Interviewer: The target is phosphoglycerate mutase from Pseudomonadota: MFAFLKKIFQAKLPHAALAWQQAGNESGSAYWLYAAPVHLVLQRDSFSLAGPVPLQLDLEDAEALTRSLNTHFAADSLQFFWHQHQWFLRLQQNPHMETTHPQRAVNQDINLFLPTGSGASAWASFQNELQMLLFEHPVNIAREKQRLPTLNSIWCYGGGQLAQ

The starting nanobody is: QWQLVESGGGLVQAGGSLRLSCTASGFTLRETIMGWYRQTAGNEREWVAFIFPDGSTKYADSVKGRFTISRDNAKNTVYLQMNSLKPEDTAVYYCAAYVIHPSSGIITGAYWGQGTPVTVSS

Computed backbone of the complex, before any changes:
């Protein structure tokens, strides 16, 4: 009984918002997500999620990527943050979607784990914008030269807001 | 052979209008995201507008309200209607098509046109 209830409460926790605040920041009433840069691997006719998640970037590359994203979305009431090797996205409003923790999706067809809910279509368009910004980003050009996996998408999960 | 060809650029007086066209051959634009970018000498390309397969659009703040992106799938063409042009709009304009993987929705490639120059004189 209590274990079942604990699983339900843990699944609904605003994990990203809690983590941001526990790191010494203020999550406020905003909606927070983890926003992990990832490598999606093209298999014949689908994509799979490569581990580990998130891809590790040094400070310079993480700042360059964060700056590019935030410059593009400056008028969209959202902001990306990199903090101690974790990636966060702050939204003004609930995106009305359910997401999957990337650990459940590693090495599997990502189509099984796409966001769902009434906001999923708008989110898919947002994901495409992110992918367009990443596609020929200088960070990725440098990573290809070093034979490192590129960041070809951002996996968002653990979404929520602190109560009230 | 895949190509994007821009046309419609030229010289125009400030306050005037131009309509740029970008036509694809060798692939269909219906399931692509189309974008317009512009570039001035010595600077990086600047995003101007996107149009998505569902017809939704997005604009850079510097052109919002003056520029309109649209598409005609029957003609395999995307347009940029540029009104109330300013000298600051002087640039080479490029169109881009982003290929979406049909099953996953992930972007797998991009095609670029050659660019069409636009000069806005004061």
């Amino acid at each position: 009984m209590f274990a079942f209830l604990k699983k339900i409460f843990q699944a609904k926790l605003p994990h990203a918002a809690l983590a941001w605040q526990q790191a010494g920041n203020e999550s406020g009433s905003a909606y927070w997500l983890y926003a992990a840069p990832v490598h999606l691997v093209l298999q014949r006719d689908s994509f799979s999620l490569a581990g580990p998640v998130p891809l590790q970037l040094d400070l310079e590359d993480a700042e360059a990527l964060t700056r590019s994203l935030n410059t593009h979305f400056a008028a969209d009431s959202l902001q990306f943050f990199w903090h101690q090797h974790q990636w966060f996205l702050r939204l003004q409003q609930n995106p009305h979607m359910e997401t999957t923790h990337p650990q459940r999706a590693v090495n599997q067809d990502i189509n099984l784990f796409l966001p769902t809910g009434s906001g999923a279509s708008a989110w898919a368009s947002f994901q495409n914008e992110l992918q367009m910004l990443l596609f020929e980003h200088p960070v990725n050009i440098a990573r290809e030269k070093q034979r490192l996996p590129t960041l070809n998408s951002i996996w968002c999960y653990g979404g929520g807001q602190l109560a009230q | 052979q895949w190509q994007l060809v821009e046309s419609g650029g030229g010289l125009v007086q400030a306050g005037g209008s131009l309509r740029l066209s970008c036509t694809a051959s060798g692939f269909t634009l219906r399931e692509t995201i189309m974008g317009w970018y512009r570039q001035t000498a010595g600077n990086e390309r600047e995003w101007v507008a996107f149009i998505f397969p569902d017809g939704s659009t997005k604009y850079a703040d510097s052109v919002k309200g003056r520029f309109t992106i649209s598409r005609d799938n029957a003609k395999n063409t995307v347009y940029l209607q540029m009104n109330s042009l300013k000298p600051e709009d002087t640039a080479v304009y490029y169109c881009a098509a982003y290929v979406i993987h049909p099953s996953s929705g992930i972007i797998t490639g991009a095609y670029w046109g050659q660019g069409t120059p636009v000069t806005v004189s004061s």

Designer: All structures and effects on binding here are computational predictions, not measurements.

Interviewer: What does H101->D, in the binder's CDR3 loop, do?

Designer: It makes a poorer predicted binder. H101 rests against target D45 and F47, whereas aspartate keeps only F47. Binder S103 also loses its hydrogen bond to the target D45 backbone, and binder I106 loses contact with target Q131. Repulsion between neighbouring aspartates is a plausible cause.

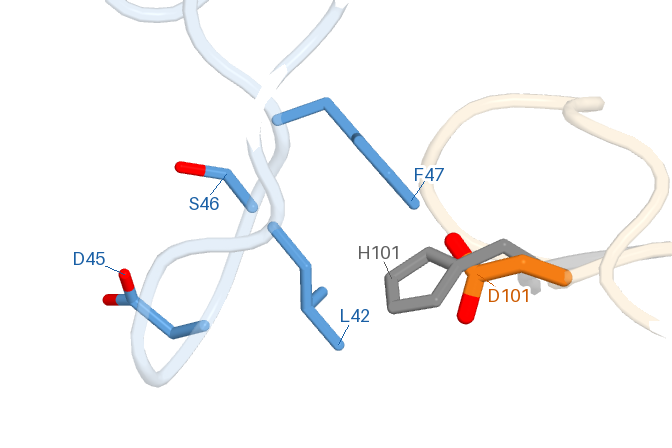
H101->D is shown near target D45 and F47, with the old side chain gray, the new one orange and target residues blue. Only one of the repeated predictions is pictured each time, with dashes for its possible hydrogen bonds; the description keeps to bonds found in a majority of the models.

Interviewer: And L29->I, in CDR1?

Designer: It ranks about the same, so the parent sequence stays. Neither side chain makes a lasting contact with the target, which probably explains the indifference, although binder I107 does lose touch with target N128.

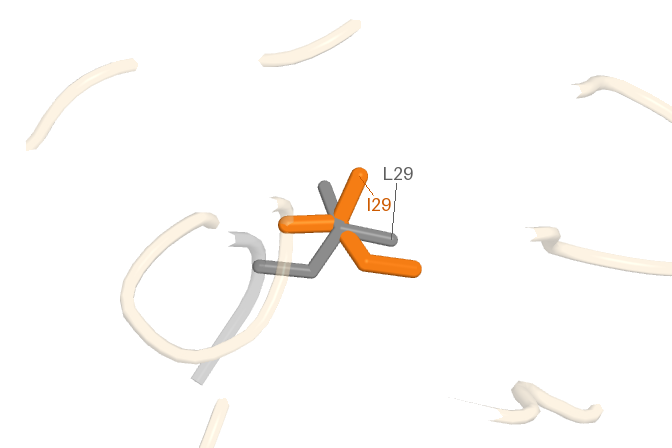
L29->I is shown with no target residue near enough to draw.

Interviewer: How does I106->M, in CDR3, fare?

Designer: Predicted binding is essentially unchanged, and isoleucine stays. Both residues lie against target L40, F47, I110 and Q131. This largely hydrophobic patch seems to accept a flexible nonpolar chain as readily as a branched one.

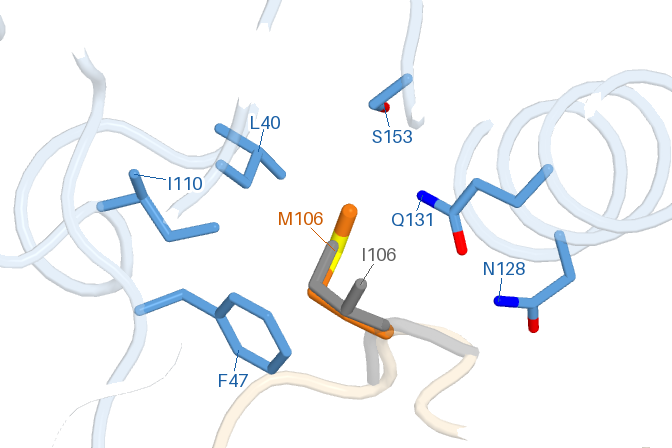
I106->M is shown among target L40, F47, I110 and Q131.

Interviewer: What about H101->D + G109->R, both in CDR3?

Designer: This mutant ranks level with the parent sequence and isn't kept. It loses the same contacts as H101->D alone, while R109, like the glycine, only grazes target F135. Arginine appears to offset the aspartate's cost, perhaps by balancing the loop's charge, but the contacts don't show how.

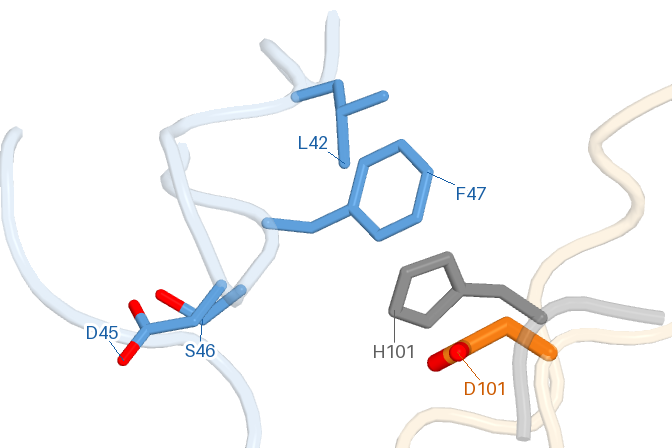
The H101->D mutation of this pair is shown near target D45, S46 and F47.

Interviewer: And H101->M?

Designer: There is no real predicted gain or loss, so histidine remains. Methionine keeps the contacts with target D45 and F47 and adds S46. That suggests the trouble with aspartate alone lies in its charge or short reach more than in losing the histidine ring.

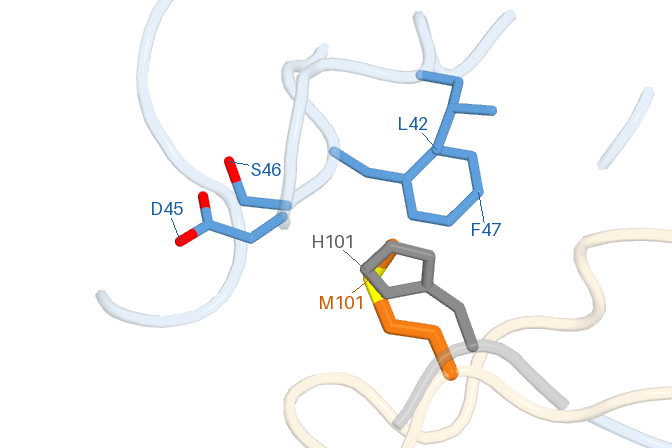
H101->M is shown beside target D45, S46 and F47.

Interviewer: What happens with I107->N + G109->V in CDR3?

Designer: Predicted binding is far weaker. In the parent sequence, I107 lies against target N128, Q131 and M132, with its backbone hydrogen-bonded to Q131, while G109 just brushes target F135. The mutant can't be placed reliably on the target. Losing a hydrophobic side chain at binder position 107 may be responsible, but the pair doesn't separate the two effects.

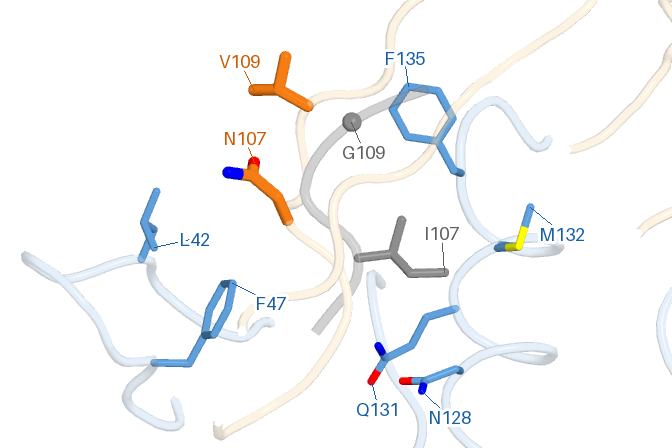
I107->N + G109->V is shown with target N128, Q131, M132 and F135.

Interviewer: What about I107->Y alone?

Designer: That is a large predicted loss, with no dependable bound structure to inspect. Tyrosine offers plenty of nonpolar surface, so my inference is that shape matters: its long, flat side chain may not fit where isoleucine meets the target helix at Q131 and M132.

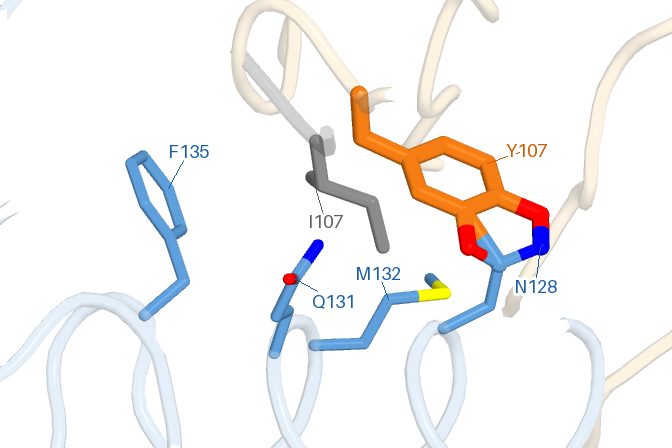
I107->Y is shown near target Q131, M132 and F135.

Interviewer: How does S103->Y + T108->F, also in CDR3, compare?

Designer: It ranks much like the parent sequence and isn't carried forward. Y103 gives up serine's hydrogen bond to the target D45 backbone, but forms one to target D109, touches S46 and N111, and keeps its own backbone bond to N111. F108 meets target F47 as threonine does, and binder S104 now joins it. Extra contacts don't necessarily improve predicted binding.

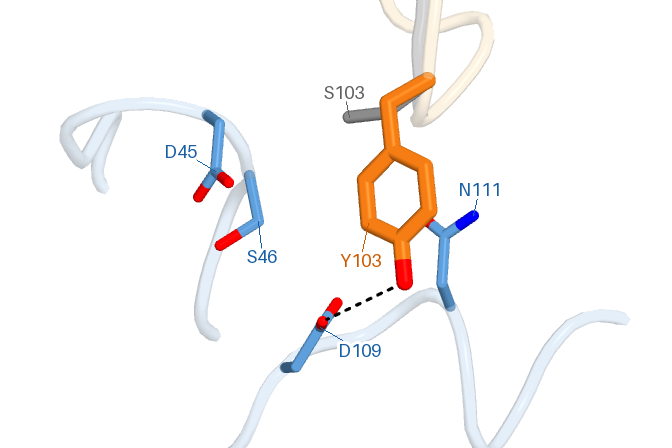
The S103->Y mutation is shown with target D45, S46, D109 and N111.

Interviewer: What does I106->V do?

Designer: It is predicted to boost binding, and this mutant becomes the parent sequence. Valine, one carbon smaller, keeps target L40 and F47 but no longer reaches target I110 or Q131. Binder I107 also loses target N128. Lost contacts don't explain a gain; possibly the smaller hydrophobic residue lets the loop settle with less strain.

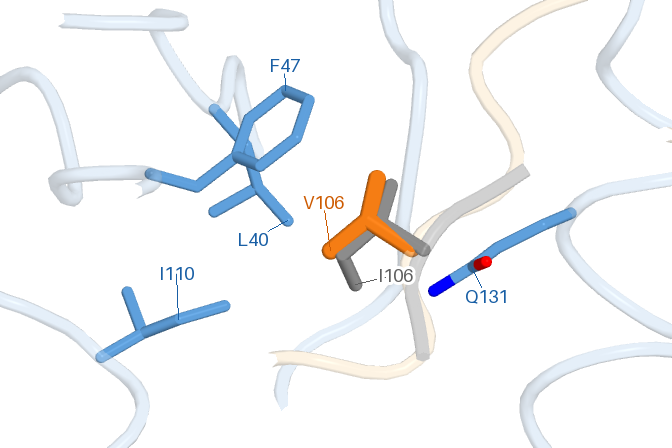
I106->V is shown with target L40, F47, I110 and Q131.

Interviewer: And F50->P, in CDR2?

Designer: It ranks worse, so phenylalanine stays. The ring spans target E129 and M132, while proline reaches only M132. Binder F52 also loses target S125, although binder Y98 picks up target F135. Proline covers less surface and lacks a backbone amide hydrogen, so it may both leave a gap and disturb the strand.

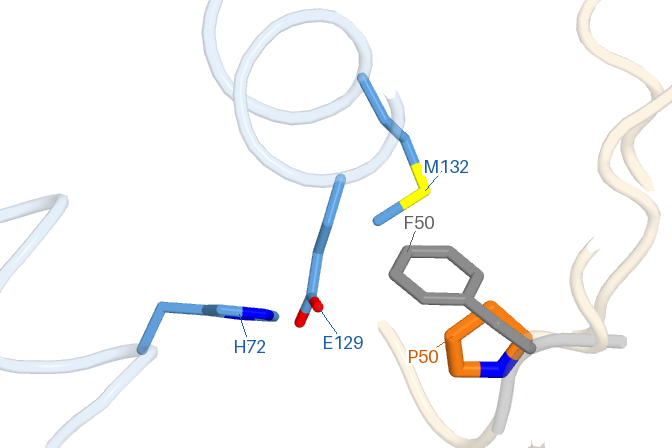
F50->P is shown near target H72, E129 and M132.

Interviewer: What comes of V106->K?

Designer: It is a far poorer predicted binder, whose position on the target is uncertain. Valine sits against target L40 and F47. Lysine would presumably have to shed water to bury its charge beside those nonpolar side chains, a cost that the tolerated methionine avoids.

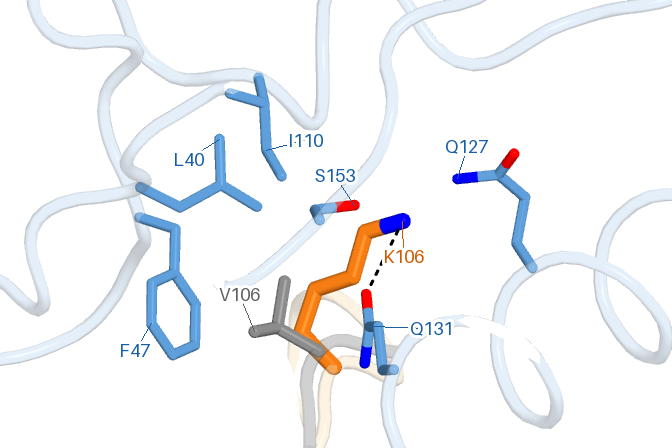
V106->K is shown among target L40, F47, I110 and Q131.

Interviewer: How about Y98->I, in CDR3?

Designer: It is predicted to diminish binding sharply. Y98 leans on target M132, and with isoleucine no trustworthy complex emerges. The aromatic ring may cover the methionine or support the base of CDR3 in a way a shorter, branched chain cannot.

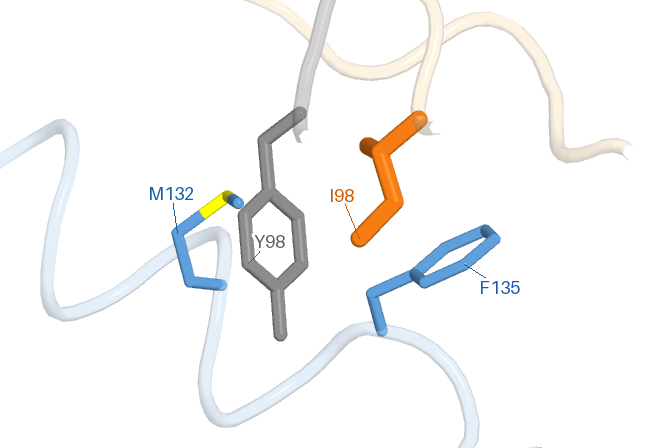
Y98->I is shown beside target M132 and F135.

Interviewer: And I107->Q?

Designer: It ranks far worse. In the current parent sequence, I107 touches target Q131, M132 and F135 and makes its backbone hydrogen bond to Q131. The mutant's contacts can't be assigned reliably. Glutamine could in principle make the same backbone bond, so, taken with asparagine and tyrosine, this points to a need for a compact nonpolar side chain.

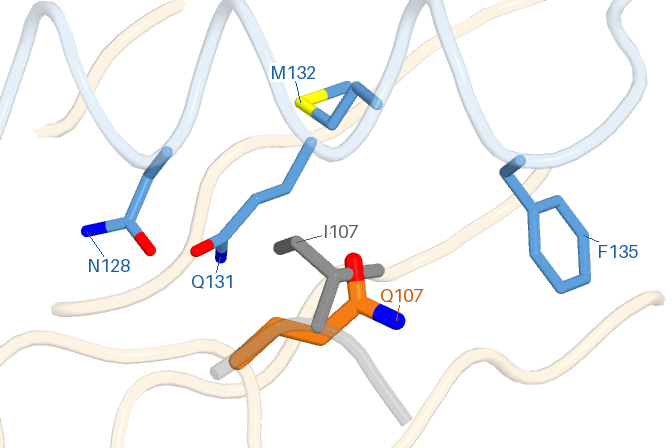
I107->Q is shown with target N128, Q131, M132 and F135.

Interviewer: What about K58->Y + V106->W, in CDR2 and CDR3?

Designer: Predicted binding is much weaker, and the parent sequence stands. No clear binding arrangement emerges. Tyrosine can't reproduce the salt bridges from K58 to target D76 and E129, and tryptophan may be too bulky for valine's place against target L40 and F47. Either mutation, or both, could be responsible.

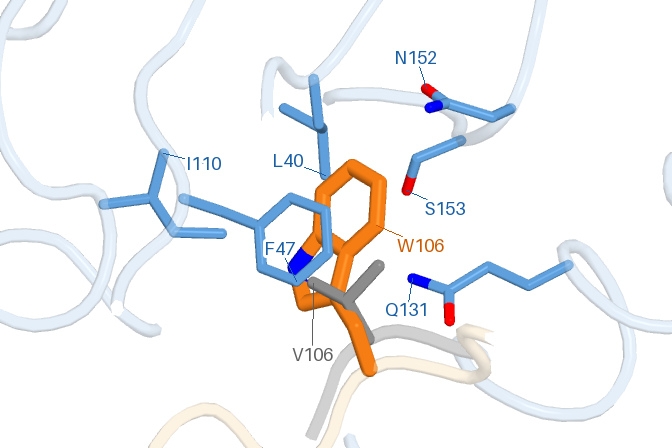
V106->W is shown near target L40, F47 and I110, with the mutant laid onto the parent sequence's pose.

Interviewer: How does S103->R + A110->L, in CDR3, turn out?

Designer: It is a predicted gain, and both mutations enter the parent sequence. Beforehand, S103 only skims target D45 and N111, whereas arginine lies against D45 and forms a salt bridge with it. Leucine extends alanine's contact with target F135 to E136. Binder F52 loses target S125. Charge pairing and added nonpolar surface could each help, and neither mutation can be credited alone.

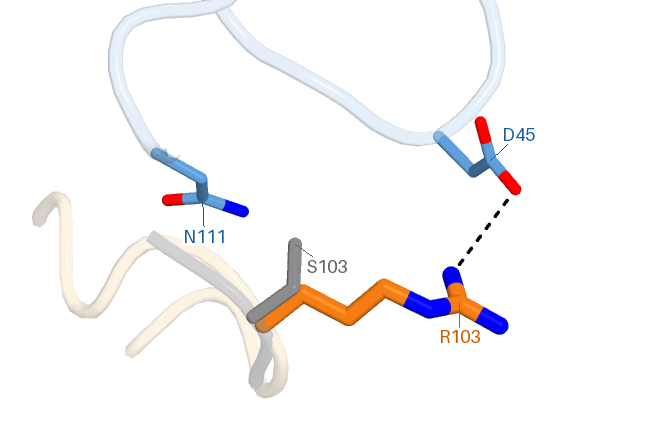
The S103->R mutation is shown with target D45 and N111.

Interviewer: And F52->W, in CDR2?

Designer: It is a better predicted binder and is kept. F52 makes only glancing contact with target S125, E129 and M132. Tryptophan settles against target S125, N128 and E129 and hydrogen-bonds to N128, though binder F50 loses target H72. The larger ring, with an NH that phenylalanine lacks, seems suited to this polar stretch of helix.

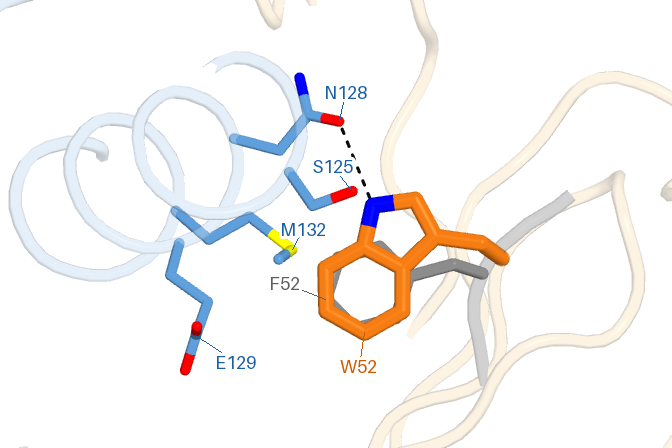
F52->W is shown beside target S125, N128, E129 and M132.

Interviewer: Which design is best overall?

Designer: The one carrying F52->W + S103->R + I106->V + A110->L, which ranks far better than the start and has a confidently predicted interface.

Its sequence is: QWQLVESGGGLVQAGGSLRLSCTASGFTLRETIMGWYRQTAGNEREWVAFIWPDGSTKYADSVKGRFTISRDNAKNTVYLQMNSLKPEDTAVYYCAAYVIHPRSGVITGLYWGQGTPVTVSS

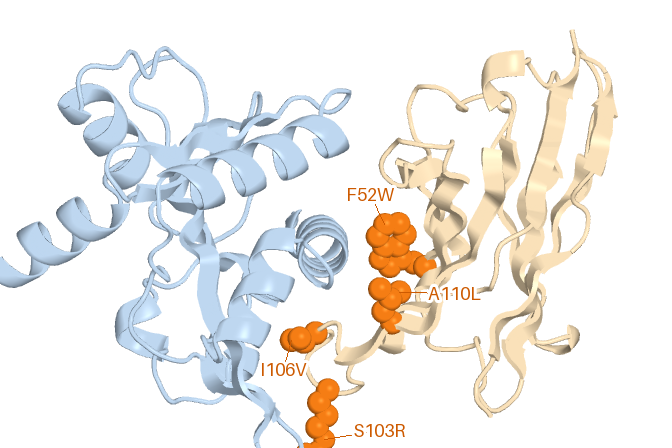
The whole final complex is shown with the target pale blue, the binder pale orange and side chains that differ from the start as orange spheres.

Interviewer: What does this target want from a binder?

Designer: The predictions favor hydrophobic cover over two areas. The target helix around M132 and F135 is met by binder I33, F50, W52, Y98, I107 and L110, with aromatics preferred at 50 and 98, tryptophan at 52 and isoleucine at 107. The target's L40 and F47 patch takes a small hydrophobic residue, binder V106, with binder H101 and T108 also on F47.

Around these, the best design sets positive residues beside target acids: K58 bridges to D76 and E129, and R103 lies against D45, though its salt bridge isn't retained in the final model. The binder's backbone at 103, 105 and 107 hydrogen-bonds to target N111, N128 and Q131, respectively.

On the binder, the predictions argue against polar or bulky residues at 107, lysine at 106, isoleucine at 98, proline at 50, aspartate alone at 101, and tyrosine at 58 combined with tryptophan at 106.